Ribonuclease HII from Pseudomonas paraeruginosa is an enzyme that cleaves RNA in RNA-DNA hybrids. The site considered here combines largely nonpolar strand residues with loops that carry exposed prolines and charged side chains. A 66-residue minibinder lies across it with two helices.

Target sequence: MQLGLDFNLVEDLVAGVDEVGRGPLCGPVVTAAVILDPSRPILGLNDSKKLSEARREALFEEIREKALAWCVARAEVEEIDRLNILHATMLAMQRAVEGLSVTPRLALIDGNRCPRLAVPSAPVVKGDSQVPAIAAASILAKVSRDREMVELDRLYPGYGMAGHKGYPTAVHLEALSRLGPTPIHRRSFAPVRELLDASVE

Starting binder sequence: MSETERVMEVAESLLAALIRRLRRLLKGPGGEGEDEHATAIEHTSAQIKIIIQVLEQLEKEHAAEQ

A model of the two together, with the target as the first chain:
């Protein structure tokens, strides 16, 4: 009698981890961790950077439905300012892995550095183009952060955040000079810090 | 046991498991359609390639620690 269980799922539980939002002048850094279900493969993950917004939105929903486990996490602006962007990103990645409902055997981390984790981990440079689980994580983080930046644009109009997602575009820098920083601007980042320093006597 | 050695052991175990999965997939279609089956083969193959690369890097790091 054959059990319907796939013992390879237990033996090869790999989480992919990625971040979005290290470069923006405002908003959180967002991370995700994903363990894919090999019995429910998701088409189209390998080219996530070439995806249209509509396709990313569709894959966002499909990943959440079909993945064995997933978690989206973040580090807040206050944490970015206190820790710096590198350590805040590592903290957010740790949170994403710790929030998984299933413990992975190994976490594969996009980039060249790993957070401190209780589970074994290894970095994969350009992992979002090479590892399906990292591609899935990149989509979850990107869509989640983009949606929040659209909402933040409604709360803080006039900066263009829905379009540039907080990145230091000409539109953003002009608005920042004219209107000043908001509570969601990263005070530790040079363009924001320089405005704050200039306003202090 | 060093952290490098611990990750190497896990990666070696995962490589063996992924190879077993690939062999099972190559024996015939899974329960899903042909596109899903081809995607499962592609993803498993990509994971094998990446785990081999991870092991190669860990071996370099381990040698440097000796």
């Amino acid at each position: 009698m054959q059990l319907g269980l796939d013992f390879n799922l237990v033996e090869d539980l790999v989480a992919g981890v990625d971040e979005v939002g290290r470069g923006p002048l405002c908003g959180p850094v967002v991370t995700a961790a994903v363990i894919l279900d090999p019995s429910r493969p998701i088409l189209g993950l390998n080219d996530s950077k070439k995806l249209s917004e509509a396709r990313r939105e569709a894959l966002f929903e499909e990943i959440r439905e079909k993945a064995l486990a997933w978690c989206v996490a973040r580090a807040e602006v206050e944490e970015i300012d206190r820790l710096n962007i590198l350590h805040a990103t590592m903290l957010a990645m740790q949170r994403a892995v710790e929030g998984l409902s299933v413990t992975p055997r190994l976490a594969l981390i996009d980039g060249n550095r790993c957070p401190r984790l209780a589970v074994p981990s290894a970095p994969v440079v350009k992992g979002d183009s090479q590892v399906p689980a990292i591609a899935a994580a990149s989509i979850l983080a990107k869509v989640s952060r983009d949606r929040e930046m659209v909402e933040l644009d409604r709360l803080y109009p006039g900066y263009g955040m829905a379009g540039h997602k907080g990145y230091p575009t000409a539109v953003h820098l002009e608005a920042l000079s004219r209107l000043g920083p908001t509570p969601i601007h990263r005070r530790s980042f040079a363009p924001v810090r320089e405005l704050l320093d200039a306003s202090v006597e | 046991m060093s952290e490098t050695e611990r990750v190497m052991e896990v990666a070696e175990s995962l490589l063996a498991a992924l190879i077993r999965r690939l062999r099972r997939l190559l024996k015939g279609p899974g329960g899903e359609g042909e596109d899903e089956h081809a995607t499962a083969i592609e993803h498993t193959s990509a994971q094998i390639k990446i785990i081999i690369q991870v092991l190669e890097q860990l071996e370099k790091e381990h040698a440097a620690e000796q």

Helix 1 of the binder runs past the target's Pro120, Arg105, Glu11 and Asp12, while helix 2 covers the target's Pro41, Pro132 and Val124. All structures and binding changes here are computed, not measured. Each design is built from and compared with the reference, the best sequence so far, which is initially the starting binder.

The first design combines V10Y and A17K, and computed binding goes down sharply. In the reference, these helix 1 residues both meet the target, Val10 at its Arg105 and Pro120 and Ala17 at its Glu11. The variant cannot be placed reliably, so its contacts are unknown. Tyrosine may be too large for position 10, though the lysine could also contribute.

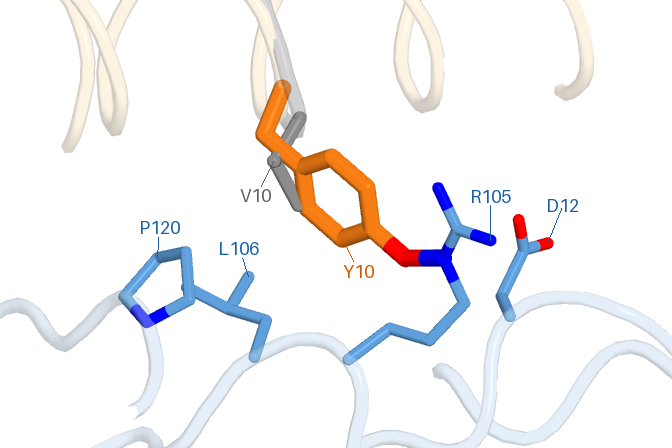
V10Y beside target Arg105, Leu106 and Pro120, with the old side chain in gray, the new one in orange and target residues in blue. Dashes in these pictures mark polar contacts in a single prediction; the discussion ignores those that don't recur across predictions.

With S13E and L14V, predicted affinity increases greatly. On helix 1, Ser13 only grazes target Arg105, whereas glutamate forms a salt bridge with it. Binder Leu14 lies against target Asp12, Val14, Arg105 and Leu106, and the shorter valine keeps only Asp12. Binder Ile51 also gains contact with target Leu108, and binder Arg6 hydrogen-bonds to the backbone of target Ala118. The new charge pair is a plausible cause, but the smaller residue may also let the helices settle differently. Both substitutions are carried forward.

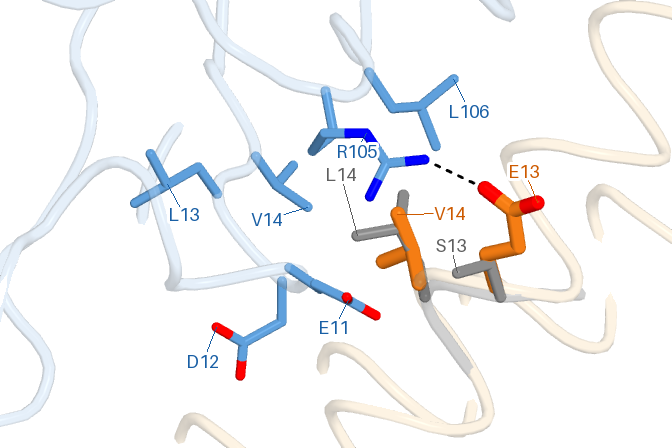
S13E and L14V with target Asp12, Val14, Arg105 and Leu106.

The design carrying V7W and A11V scores slightly below the new reference. Tryptophan extends the contact of binder position 7 from target Pro120 to Ser121, and Val11 rests on target Leu106, which alanine hardly reaches. However, binder Arg6 loses its hydrogen bond and its contact with target Pro120. Extra bulk early in helix 1 may simply trade one interaction for another.

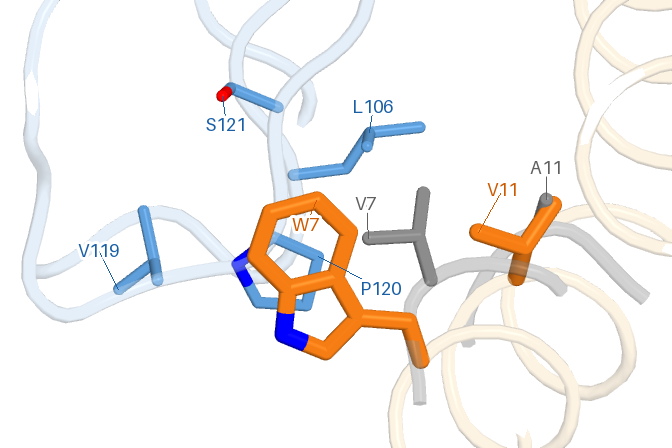
V7W and A11V near target Leu106, Pro120 and Ser121.

On helix 2, E36F and T39F give a poorer predicted binder. Both positions stay against target Pro41. Binder Phe36 adds target Met1 and Ser39, while Phe39 exchanges target Leu43 for Pro38. Far away, binder Arg6 and Val7 lose target Pro120, suggesting that the rings shift the whole binder.

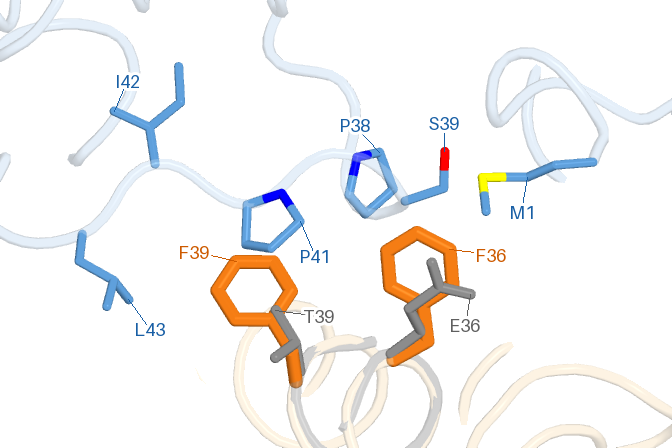
E36F and T39F near target Pro38, Pro41 and Leu43, with the old binder superimposed on the new pose.

Next come L18A and I50V, and computed binding goes up slightly. Alanine largely withdraws binder position 18 from target Asp12, while Val50 on helix 2 keeps the contacts of isoleucine with target Val124, Gln130 and Val131. Binder Gln47 now hydrogen-bonds to target Asp12 and touches target Val14. Moving a nonpolar leucine away from a carboxylate may help, although the two effects cannot be separated. This design becomes the reference.

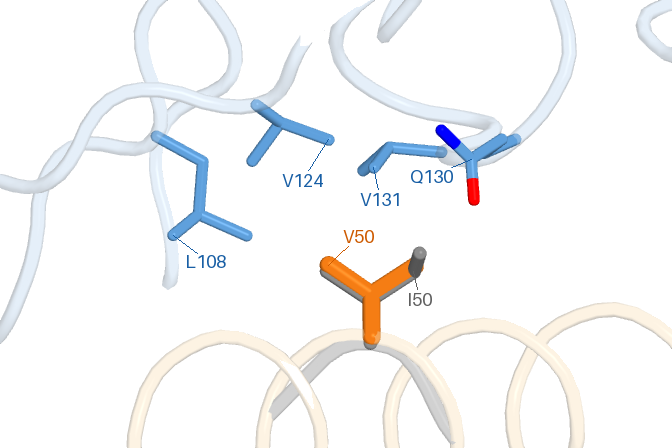
I50V among target Leu108, Val124, Gln130 and Val131.

Pairing V7T with V10A leaves predicted affinity about the same. Binder Thr7 still meets target Pro120, and Ala10 still reaches target Arg105 and Pro120. Threonine resembles valine in shape, and a methyl group appears sufficient at position 10. Without a gain, neither substitution is kept.

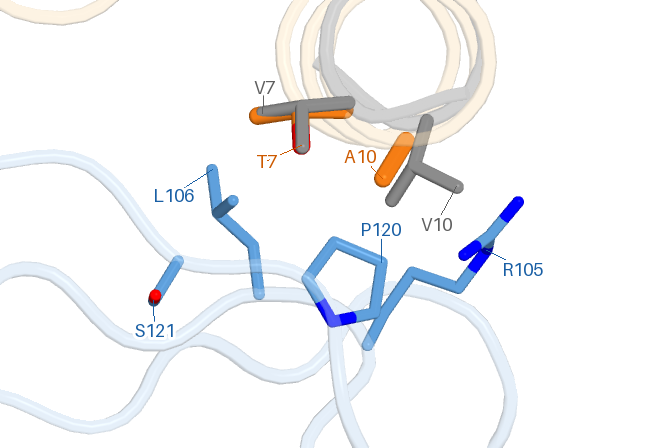
V7T and V10A beside target Arg105, Leu106 and Pro120.

When V7T is combined with Q47L, the design again scores level with the reference. Threonine stays on target Pro120. On helix 2, leucine retains the contact of glutamine with target Val14 but cannot hydrogen-bond to target Asp12, which suggests that this bond adds little overall.

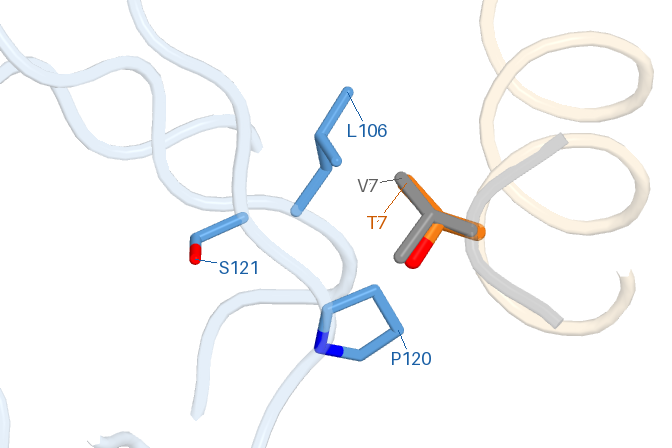
V7T with target Leu106, Pro120 and Ser121.

The R21S and H43M design is predicted to bind worse. Arg21, late in helix 1, forms a salt bridge with target Asp12 and leans on target Pro38, whereas serine offers only a hydrogen bond to Asp12. On helix 2, methionine keeps the contact of histidine with target Pro132 and adds target Leu36, Pro41 and Ile42. The wider nonpolar contact may fail to repay the lost charge pair.

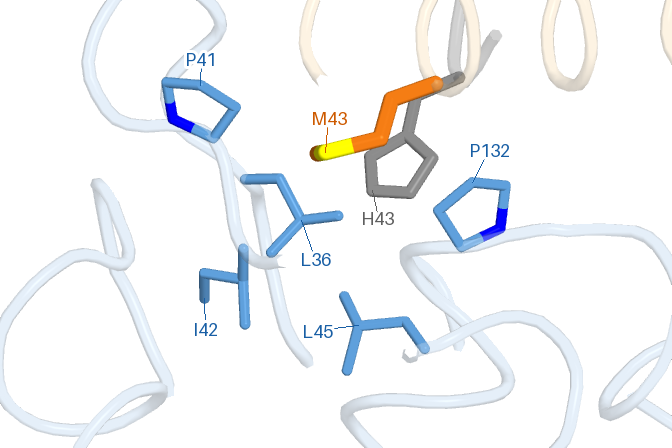
H43M among target Leu36, Pro41, Ile42 and Pro132.

Predicted affinity decreases slightly with V7Y and A46F. Binder Tyr7 reaches target Ser121 as well as Pro120, and Phe46 on helix 2 reaches target Asn46 as well as Pro132. Meanwhile, the hydrogen bonds from binder Glu42 to target Asn46 and from binder Arg6 to target Ala118 disappear. The rings seem to disturb their neighbors without improving the fit.

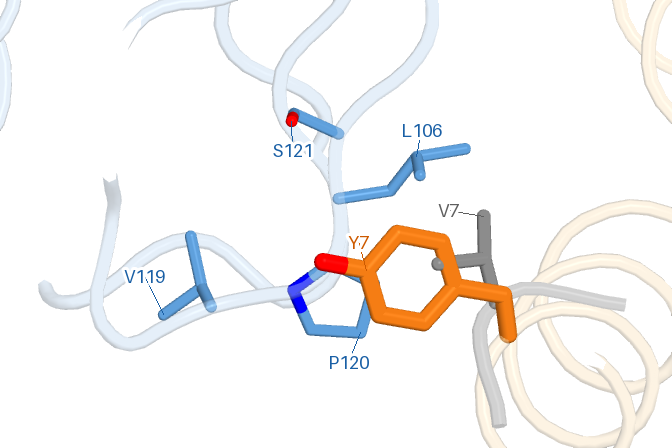
V7Y near target Val119, Pro120 and Ser121.

Substituting E42R and V54I on helix 2 makes little difference to computed binding. Arginine gives up the hydrogen bond of glutamate to target Asn46 and finds no lasting partner, while isoleucine sits on target Ala122 as valine does. That hydrogen bond appears dispensable, and the extra carbon at position 54 seems to be tolerated.

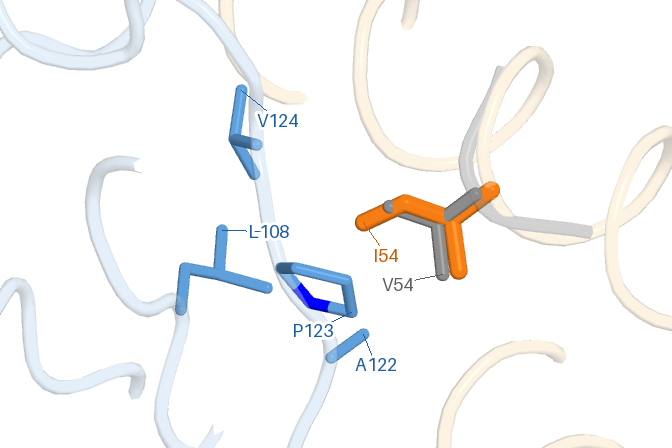
V54I beside target Leu108, Ala122 and Val124.

A design with V7A and A46Y scores below the reference. Binder Ala7 nearly loses touch with target Pro120, and Tyr46, like phenylalanine before it, spans target Asn46 and Pro132. The cost could come from too little side chain at position 7, too much at position 46, or both.

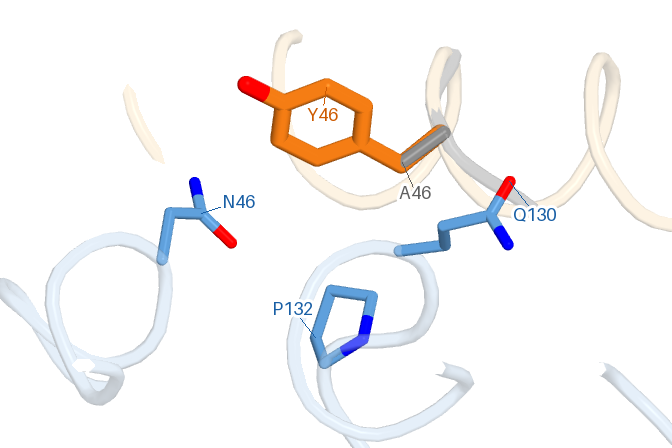
A46Y with target Asn46, Gln130 and Pro132.

With A46T and Q47V, predicted affinity is essentially unchanged. Threonine preserves the contact of alanine with target Pro132, so a modest enlargement seems acceptable there. Valine loses the hold of glutamine on target Asp12 and Val14. New contacts from helix 1, including a hydrogen bond between binder Arg20 and target Asn8, may compensate.

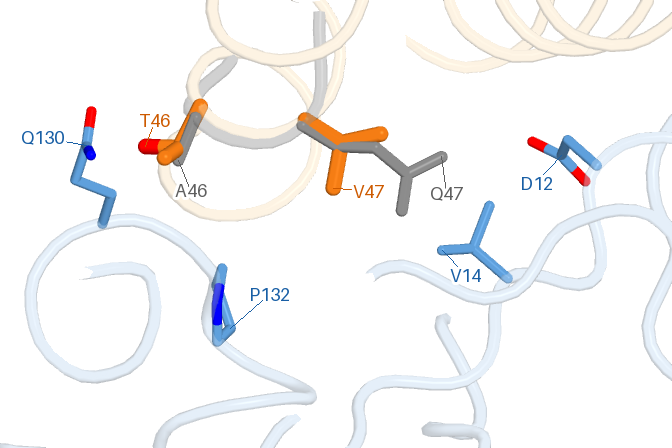
A46T and Q47V near target Asp12, Val14 and Pro132.

The combination of V7I and V10W is a far poorer predicted binder. Both original valines rest on target Pro120, with Val10 also against target Arg105, but the variant has no dependable binding geometry. Isoleucine is a mild change, and the result resembles that of the V10Y design, so a large ring at binder position 10 is the likelier cause.

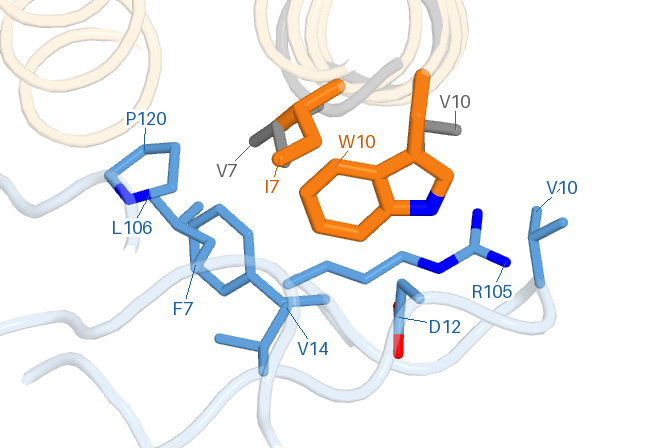
V7I and V10W near target Arg105, Leu106 and Pro120, with the old binder superimposed on the new pose.

Together, V10A and E32L are predicted to bind slightly better. Binder Ala10 keeps target Arg105 and Pro120 and adds Leu106. In the loop between the binder's helices, Glu32 has no stable partner, whereas leucine settles on target Pro41, whose ring suits a nonpolar neighbor. Since the earlier V10A design changes little, the leucine may supply the gain, although neither substitution is tested alone. Both enter the reference.

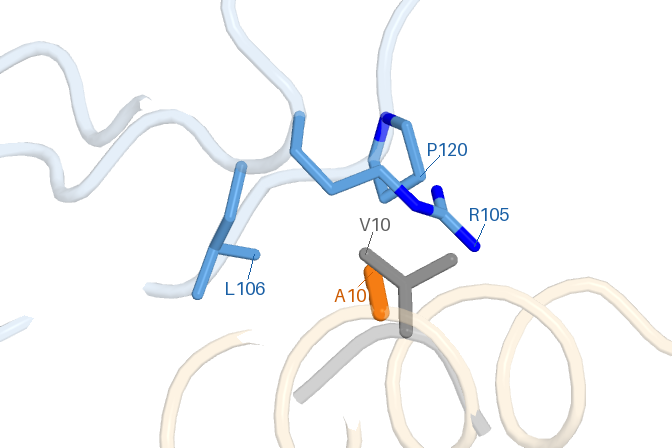
V10A beside target Arg105, Leu106 and Pro120.

Introducing A10D and R21D makes computed binding go down. Binder Asp10 retains only target Pro120 and forms no salt bridge with target Arg105. Binder Asp21 hydrogen-bonds to the backbone of target Glu11 and Asp12, but brings its negative charge close to theirs. Replacing the arginine salt bridge with repulsion probably hurts, as may placing a charge in the close-packed position 10.

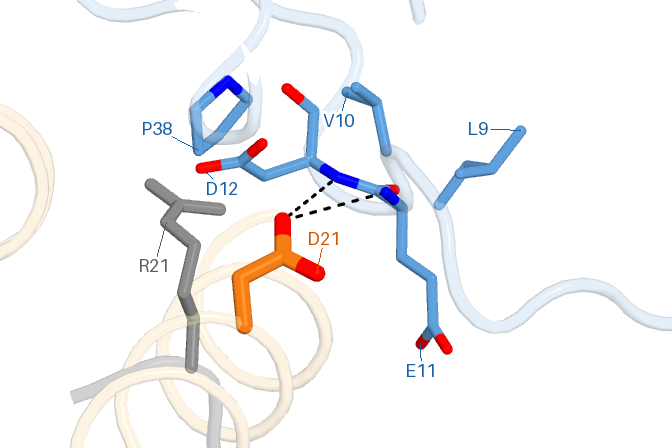
R21D near target Glu11, Asp12 and Pro38.

The L32F and E42Y design scores about the same as the reference. In the binder loop, phenylalanine covers target Ser39 in addition to Pro41, while Tyr42 loses the hydrogen bond to target Asn46 and makes no persistent contact. Once more, binder position 42 seems to matter little.

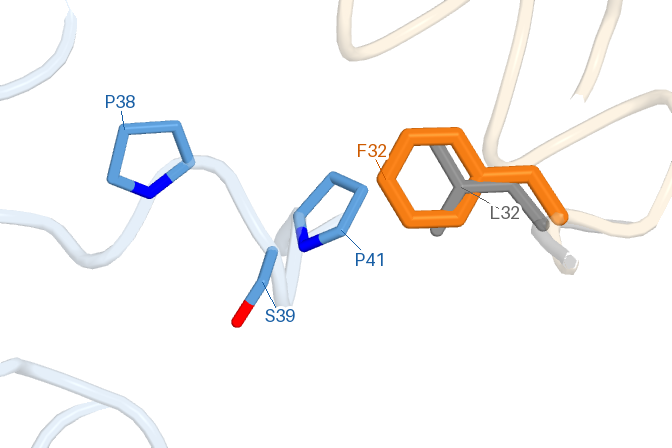
L32F with target Pro38, Ser39 and Pro41.

Predicted affinity holds steady with R6I and H43D. In this reference, binder Arg6 only brushes target Pro120, and isoleucine does likewise. Aspartate keeps the contact of histidine with target Pro132. Such tolerance at binder position 43 is consistent with R21S causing the decline when paired with H43M, though it does not prove it.

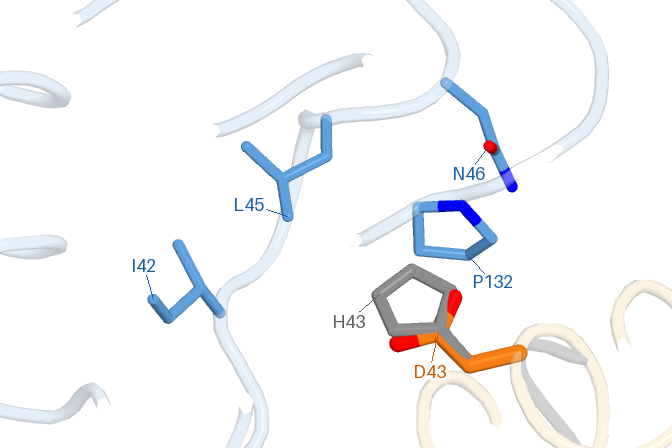
H43D among target Ile42, Leu45, Asn46 and Pro132.

Combining L32F with Q47L leaves computed binding about where it is. Binder Phe32 again spans target Ser39 and Pro41, and Leu47 stays on target Val14 without the hydrogen bond to target Asp12. The added nonpolar surface brings no evident benefit, and the reference stands.

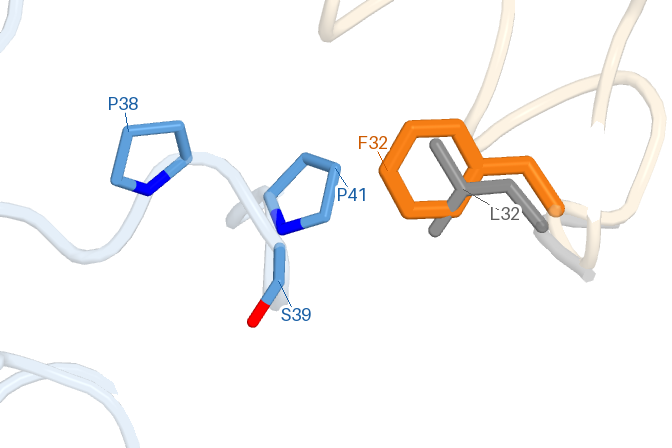
L32F beside target Pro38, Ser39 and Pro41.

The best design overall is therefore the one that adds V10A and E32L to S13E, L14V, L18A and I50V. It is predicted to bind far better than the starting binder, and its interface is modelled with confidence.

Final binder sequence: MSETERVMEAAEEVLAAAIRRLRRLLKGPGGLGEDEHATAIEHTSAQIKVIIQVLEQLEKEHAAEQ

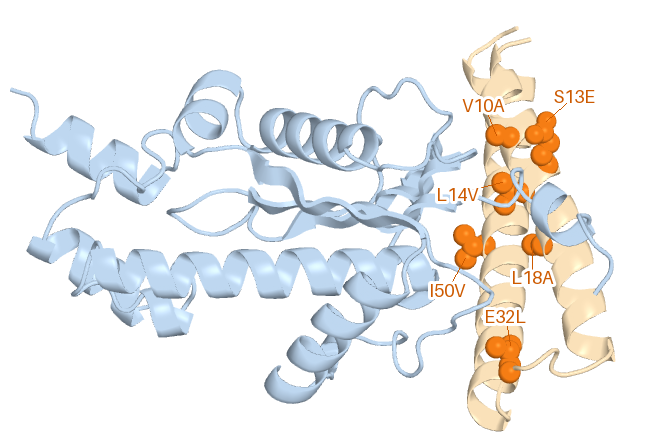
The final complex, with the target in pale blue, the binder in pale orange and side chains that differ from the start as orange spheres.

Because the substitutions come in pairs, the preferences of single positions remain inferences. On helix 1, the predictions favor complementary charges: glutamate at position 13 for target Arg105, and arginine at 21 for target Asp12. Around these they favor compact side chains, with valine or threonine at 7 against target Pro120, alanine or valine at 10 and valine at 14 near target Arg105 and Leu106, and alanine at 18.

In the binder loop, the predictions favor leucine or phenylalanine at 32 over target Pro41. Helix 2 completes the modelled interface with Thr39 on target Pro41 and Leu43, a small residue at 46 on target Pro132, and aliphatic residues at 50, 51 and 54 against the target's strands. Binder positions 6, 42 and 47 appear permissive. The predictions argue most strongly against large aromatic residues at position 10, and also against removing the positive charge at 21, placing phenylalanines at both 36 and 39, or adding rings at 7 and 46.